# Side-chain replacements in a minibinder against ferredoxin

The target is a ferredoxin from the FCB group of bacteria: MSVIIFHRRNKCIGCHYCVDVAPDFFYMDEQDGKASLIDSTEKKGIFTIKVLNQLAENAKQAQSVCPMKIIEVRPLNLSST

The starting binder is a 77-residue minibinder: SMKEEAKRIFLEFVEKYKNDPKKFAEEFPKYGFPVFKVLEGEDRKKFIEYERKIAEKYPNPSKEDIRDIRDFVESVL

This is the structural model for those sequences.
Amino acid sequence: MSVIIFHRRNKCIGCHYCVDVAPDFFYMDEQDGKASLIDSTEKKGIFTIKVLNQLAENAKQAQSVCPMKIIEVRPLNLSST
Amino acid sequence: SMKEEAKRIFLEFVEKYKNDPKKFAEEFPKYGFPVFKVLEGEDRKKFIEYERKIAEKYPNPSKEDIRDIRDFVESVL
């Protein structure tokens, strides 16, 4: 049903690729030239947002194009482990 | 065309920084984006794979990695 989008923003190199394929989830932040995950919550340098899986297609594209592999889209599974 | 312009921008960038690997890696996002925008499918995936090799070796990507991405761009554009 839902997925969590993770963004390790501090490792972003500013390539703009994620914004190009996923403007609904990412924008280029003028303060430091890095991408920012829209409406995300930050904890320990990792930015996250929960979205319905059916709305996450562009975020999955962003995961595939990130040269730093700092974008991850994971199923929400609270009972695993 | 957009492809010819992207190719020109990227190859000039490679020539400018081919002897400065650290700066090449740091500036790559600015000059690689035009190539990303005009590539699609498998060619885009390969371009990103070449970029990853450079980014993971920062601050010291090899001259071979820089040559390989240049040769790739020349071959597909």
């Amino acid at each position: 049903m839902s997925v969590i989008i993770f963004h390790r923003r501090n490792k972003c190199i500013g390539c703009h690729y994620c914004v190009d394929v996923a403007p609904d989830f990412f924008y280029m932040d003028e303060q430091d030239g890095k991408a920012s995950l829209i409406d995300s919550t930050e904890k320990k340098g990792i930015f996250t947002i929960k979205v319905l899986n059916q709305l996450a297609e562009n975020a999955k594209q962003a995961q595939s194009v990130c040269p730093m592999k700092i974008i991850e889209v994971r199923p929400l599974n609270l009972s695993s482990t | 065309s957009m492809k010819e312009e992207a190719k020109r921008i990227f190859l000039e960038f490679v020539e400018k920084y081919k002897n400065d690997p650290k700066k090449f890696a740091e500036e790559f996002p600015k000059y690689g984006f035009p190539v990303f925008k005009v590539l699609e499918g498998e060619d885009r995936k390969k371009f990103i794979e070449y970029e990853r090799k450079i980014a993971e070796k920062y601050p010291n990507p090899s001259k071979e990695d820089i040559r390989d991405i240049r040769d790739f761009v020349e071959s597909v554009l």

The site joins two stretches of the target, I13 to V21 and Q63 to K69. Its helices present Y17, V21, V65 and the acidic D20, while its loops supply the nonpolar I13, P67 and M68 and the basic K69. The binder faces them with P29, F33 and F36 from helix 2, and I48, E51 and R52 from helix 3.

All structures and binding outcomes here come from computation, not measurement. Each design is made from and compared with the parent sequence, the best so far, and its replacements carry forward only if it improves on that parent.

## Design 1: E51A and R52L

Binder E51 hydrogen-bonds to target Y17 and rests against P67, while binder R52 hydrogen-bonds to the target backbone at S64 and C66. Replacing them with alanine and leucine is predicted to diminish binding. The binder shifts, placing L52 against target I13, P67 and M68, with A51 just grazing I13. Neither new side chain can form hydrogen bonds, which may explain the shift.

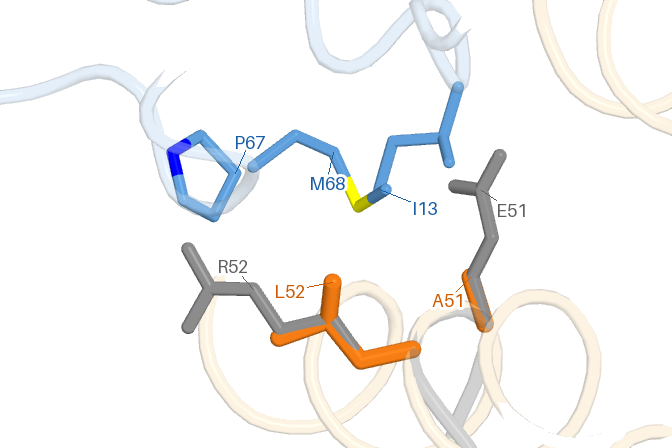
R52L and E51A near target I13, P67 and M68, with the old binder laid onto the new pose, old side chains gray, new ones orange and target residues blue. Dashes in these pictures mark polar contacts in a single prediction; a bond that most other predictions lack is treated as absent in the text.

## Design 2: F28Y and F33Y

In helix 2, F28 brushes target Y17, and F33 lies against target H16, Y17 and D20. Making both tyrosine greatly diminishes predicted binding, and no reliable bound arrangement emerges. The added hydroxyls may be hard to accommodate, though their effects cannot be separated.

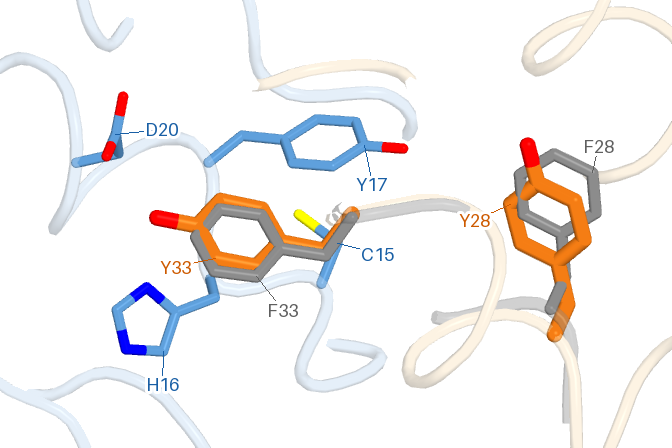
F33Y and F28Y overlaid on the parent pose, beside target C15, H16, Y17 and D20.

## Design 3: F33Y and R44Y

F33Y now accompanies a tyrosine in place of R44, a helix 3 residue at the fringe of target D20 and V21. Binding is predicted to diminish, and the binder's placement is uncertain. Recurrence casts suspicion on Y33, but neither design isolates it.

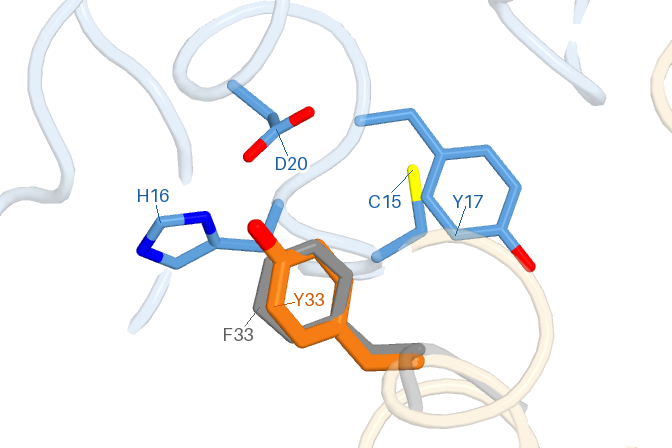
F33Y overlaid on the parent pose, near target H16, Y17 and D20.

## Design 4: P29L and F47Y

Leucine replaces binder P29, which sits against target I13 and C15, and tyrosine replaces binder F47, which skims target Y17. The pair is predicted to diminish binding sharply, leaving no dependable pose. Leucine may be too large for the space beside the target loop.

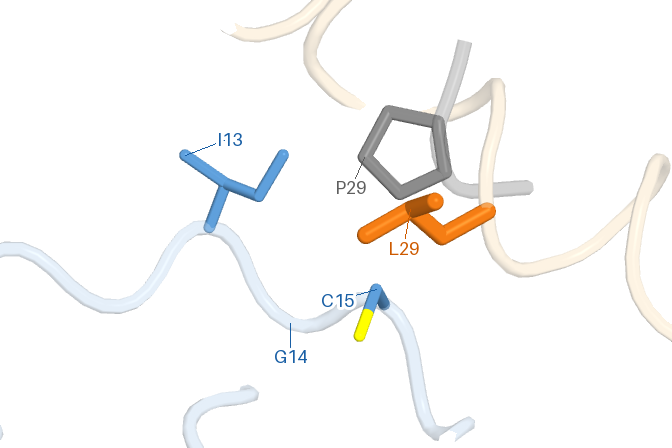
P29L beside target I13, G14 and C15.

## Design 5: P29F and E51R

The same loop-facing proline becomes phenylalanine, and binder E51, the partner of target Y17, becomes arginine. Predicted binding is greatly diminished, and the complex cannot be modelled with confidence. Crowding at 29 or the longer, oppositely charged side chain at 51 could be responsible.

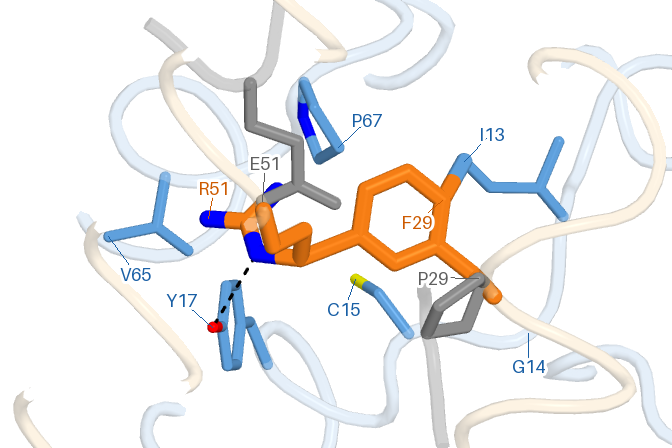
P29F and E51R with target I13, C15, Y17 and P67.

## Design 6: E51H and A55M

Histidine takes the place of binder E51 against target Y17 and P67. One turn along helix 3, methionine replaces A55, which scarcely reaches target M68. Together they are predicted to boost binding, and both enter the parent sequence.

H51 preserves the hydrogen bond to target Y17 and the packing against Y17 and P67, while M55 settles onto target I13 and M68. The gain plausibly comes from covering more nonpolar surface while keeping the polar contact, although neither replacement is tested alone.

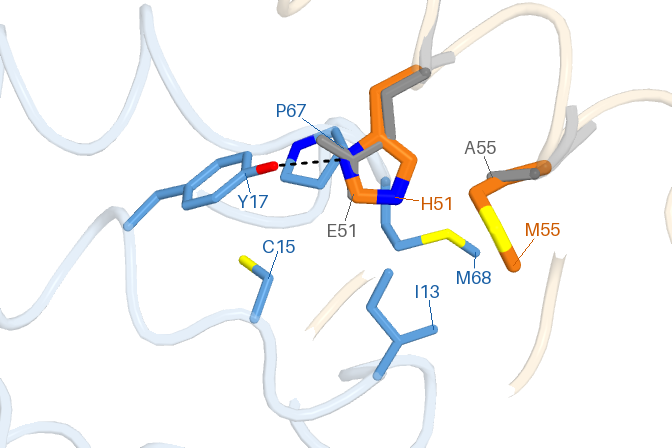
E51H and A55M among target I13, Y17, P67 and M68.

## Design 7: I48M and M55A

Binder I48, resting on target V65, becomes methionine, and M55, covering target I13 and M68, returns to alanine. This is predicted to diminish binding severely. In an altered pose, M48 meets target H16, and A55 keeps only the I13 contact. Losing the reach of M55 or the compact shape of I48 may unseat helix 3.

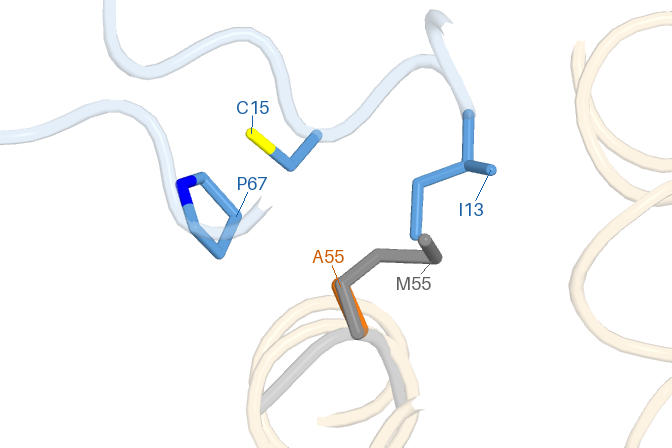
M55A near target I13, C15 and P67, with the old binder laid onto the new pose.

## Design 8: F36L and R44E

Binder F36 spans target Y17, D20, V21 and V65. It becomes leucine, while the peripheral R44 becomes glutamate. Computed binding diminishes steeply, with no trustworthy pose. Leucine probably covers less of this patch than the ring does, and E44 may repel target D20.

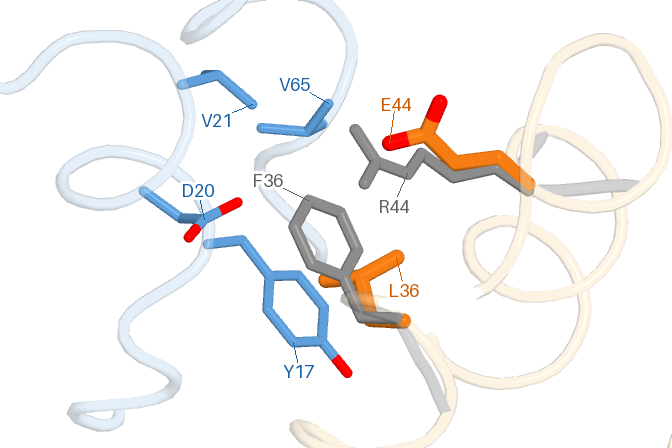
F36L and R44E overlaid on the parent pose, with target Y17, D20, V21 and V65.

## Design 9: R44M

Binder R44, only lightly touching target D20 and V21, changes alone to methionine. The replacement is predicted to diminish binding. M44 grazes target V65, and binder I48 gains contact with target Y17. These contacts do not explain the loss, though arginine may offer longer-range attraction to D20.

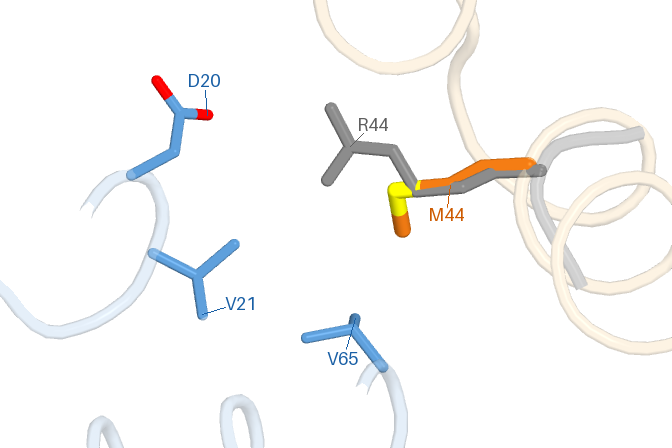
R44M near target D20, V21 and V65.

## Design 10: F36I and R52Y

Isoleucine replaces the binder's F36 ring over target Y17 and V65, and tyrosine replaces R52, which bonds to the target backbone. Binding is expected to diminish greatly, and no clear docking position remains. The design probably weakens an anchor on each helix.

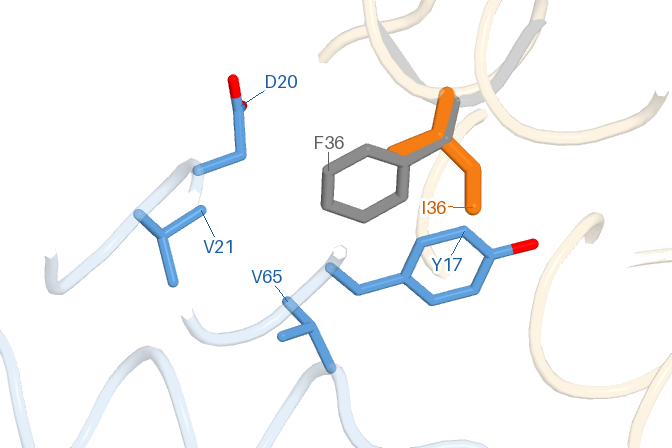
F36I overlaid on the parent pose, facing target Y17, D20, V21 and V65.

## Design 11: P29A

Binder P29, against target I13 and C15, shrinks to alanine. Predicted binding diminishes. A29 retains both contacts, and binder E56 gains a salt bridge to target K69, so the contacts give no obvious cause. Proline's particular shape or its restraint on the backbone may matter.

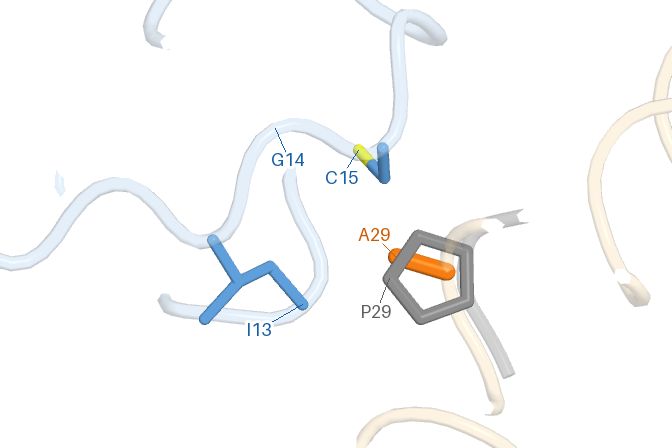
P29A beside target I13, G14 and C15.

## Design 12: F33S and K45Q

Serine replaces binder F33, which lies across target H16, Y17 and D20. Glutamine replaces K45, a helix 3 residue with no lasting target contact. The combination is predicted to boost binding and becomes the parent sequence.

S33 only brushes target C15, H16 and Y17, but Q45 hydrogen-bonds to the backbone of target S64, and binder I48 now meets target Y17. The ring at 33 thus appears dispensable here despite its contacts. The new hydrogen bond, relief of crowding or both could account for the gain.

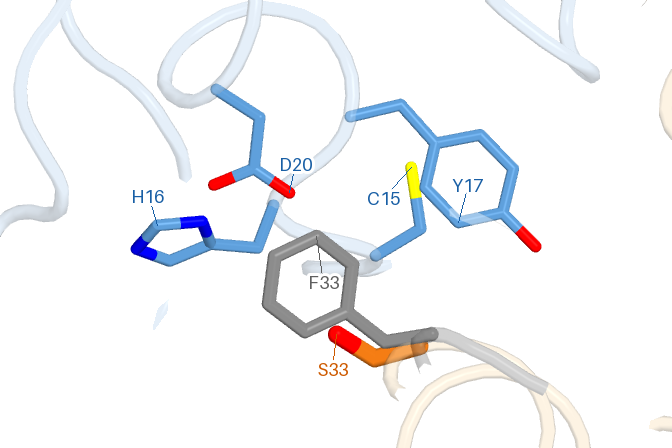
F33S beside target C15, H16, Y17 and D20.

## Design 13: P29Y and H51V

Binder P29, at the target's I13 loop, becomes tyrosine, and H51, bonded to target Y17, becomes valine. The prediction is for greatly diminished binding, without a settled pose. Valine cannot supply the side-chain hydrogen bond, and tyrosine may crowd the loop, as suspected for leucine and phenylalanine.

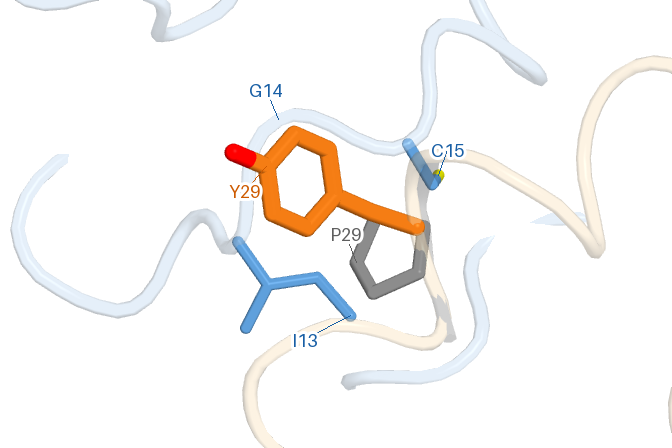
P29Y overlaid on the parent pose, next to target I13, G14 and C15.

## Design 14: F36N and R52Y

Asparagine replaces binder F36 on the patch around target V21 and V65. Tyrosine replaces binder R52, which lies along target P67 and K69 while bonding to the backbone. These replacements strongly diminish modelled binding and leave the placement unresolved. Small, polar asparagine likely suits the patch poorly, and tyrosine lacks arginine's array of hydrogen-bond donors.

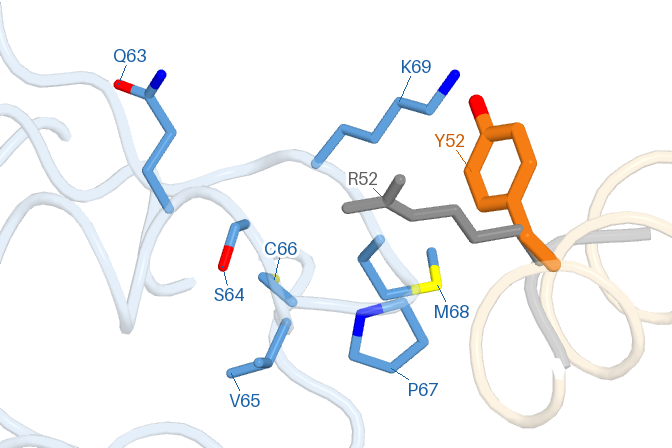
R52Y overlaid on the parent pose, along target Q63 to K69.

## Design 15: K37R and R52E

K37, on binder helix 2 against target D20, becomes arginine. Binder R52, whose positive charge sits close to that of target K69, becomes glutamate. Binding is predicted to diminish greatly.

Both new residues form salt bridges, R37 with target D20 and E52 with target K69, but the hydrogen bonds to target S64 and C66 disappear. Glutamate cannot donate to backbone carbonyls, and those bonds seem worth more than the added charge pairs.

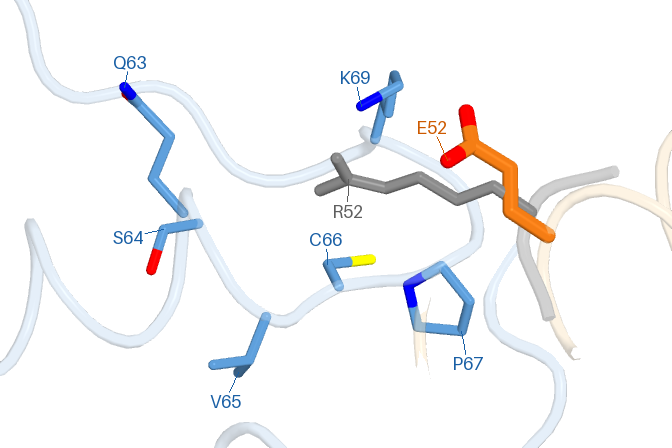
R52E with target S64, C66, P67 and K69.

## Design 16: Q45F and R52L

Binder Q45 and R52 both hydrogen-bond to the backbone of target S64, with R52 also reaching C66. Changing them to phenylalanine and leucine is predicted to diminish binding drastically. No convincing pose results, probably because nonpolar side chains leave that backbone without partners.

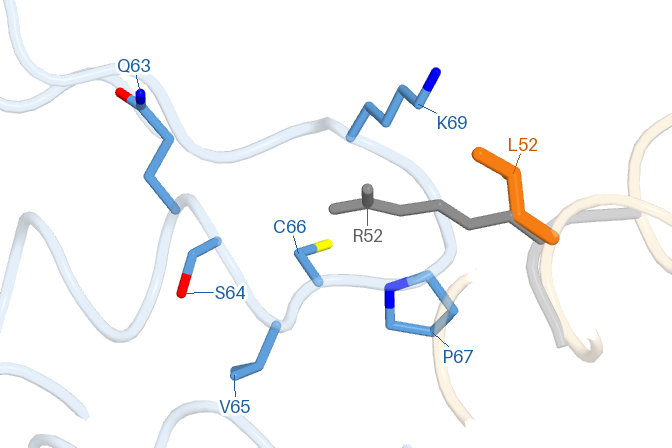
R52L overlaid on the parent pose, near target S64, C66, P67 and K69.

## Design 17: I48V

Binder I48, lying against target Y17 and V65, is shortened by one carbon to valine. This is predicted to boost binding, and the replacement is kept. V48 touches the same residues, so the contacts leave the gain unexplained. A smaller branched side chain may simply fit with less strain.

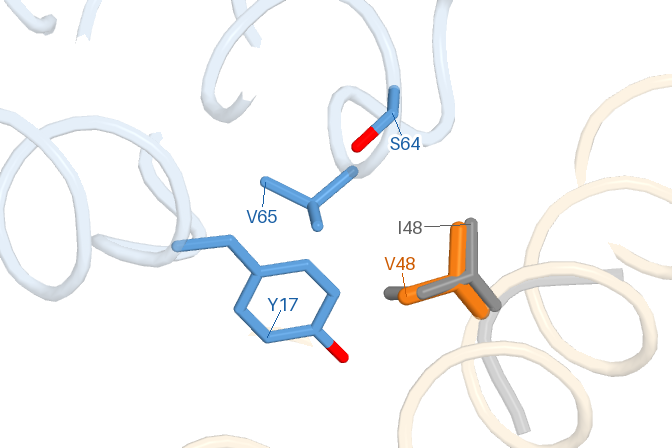
I48V beside target Y17, S64 and V65.

## The final design

Design 17 is the best overall. It carries F33S, K45Q, I48V, E51H and A55M, which together are predicted to boost binding greatly over the start.

Its sequence is: SMKEEAKRIFLEFVEKYKNDPKKFAEEFPKYGSPVFKVLEGEDRQKFVEYHRKIMEKYPNPSKEDIRDIRDFVESVL

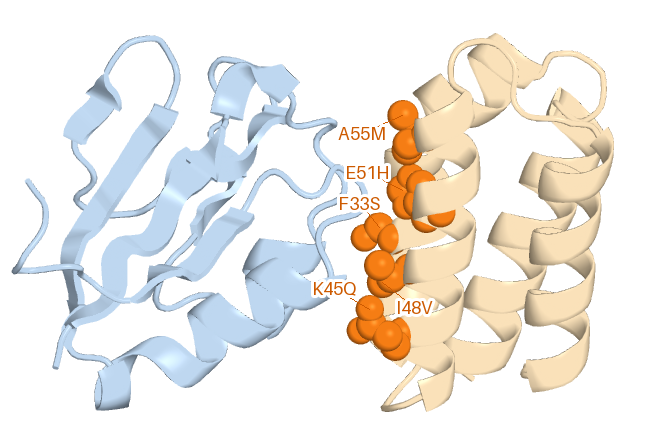
The whole final complex, with the target pale blue, the binder pale orange and side chains that differ from the start as orange spheres.

## What this target wants from a binder

On binder helix 2, the predictions favor proline at 29 against target I13 and C15, and phenylalanine at 36 across target Y17, D20, V21 and V65. On helix 3, they favor a small branched residue at 48, with histidine at 51 bonding to target Y17 and methionine at 55 covering target I13 and M68.

They also favor hydrogen-bond donors facing the target backbone: arginine at 52 for S64 and C66, and glutamine at 45 for S64, the latter introduced alongside a small serine at 33. Binder K37 and E56 add salt bridges to target D20 and K69, and arginine is preferred at 44 despite its light contact.

The predictions argue against bulk at 29, smaller nonaromatic residues at 36, and giving up the hydrogen bonds at 51 or 52, even for a salt bridge. Most of these preferences rest on paired replacements, and only those for P29, R44 and V48 have support from single ones.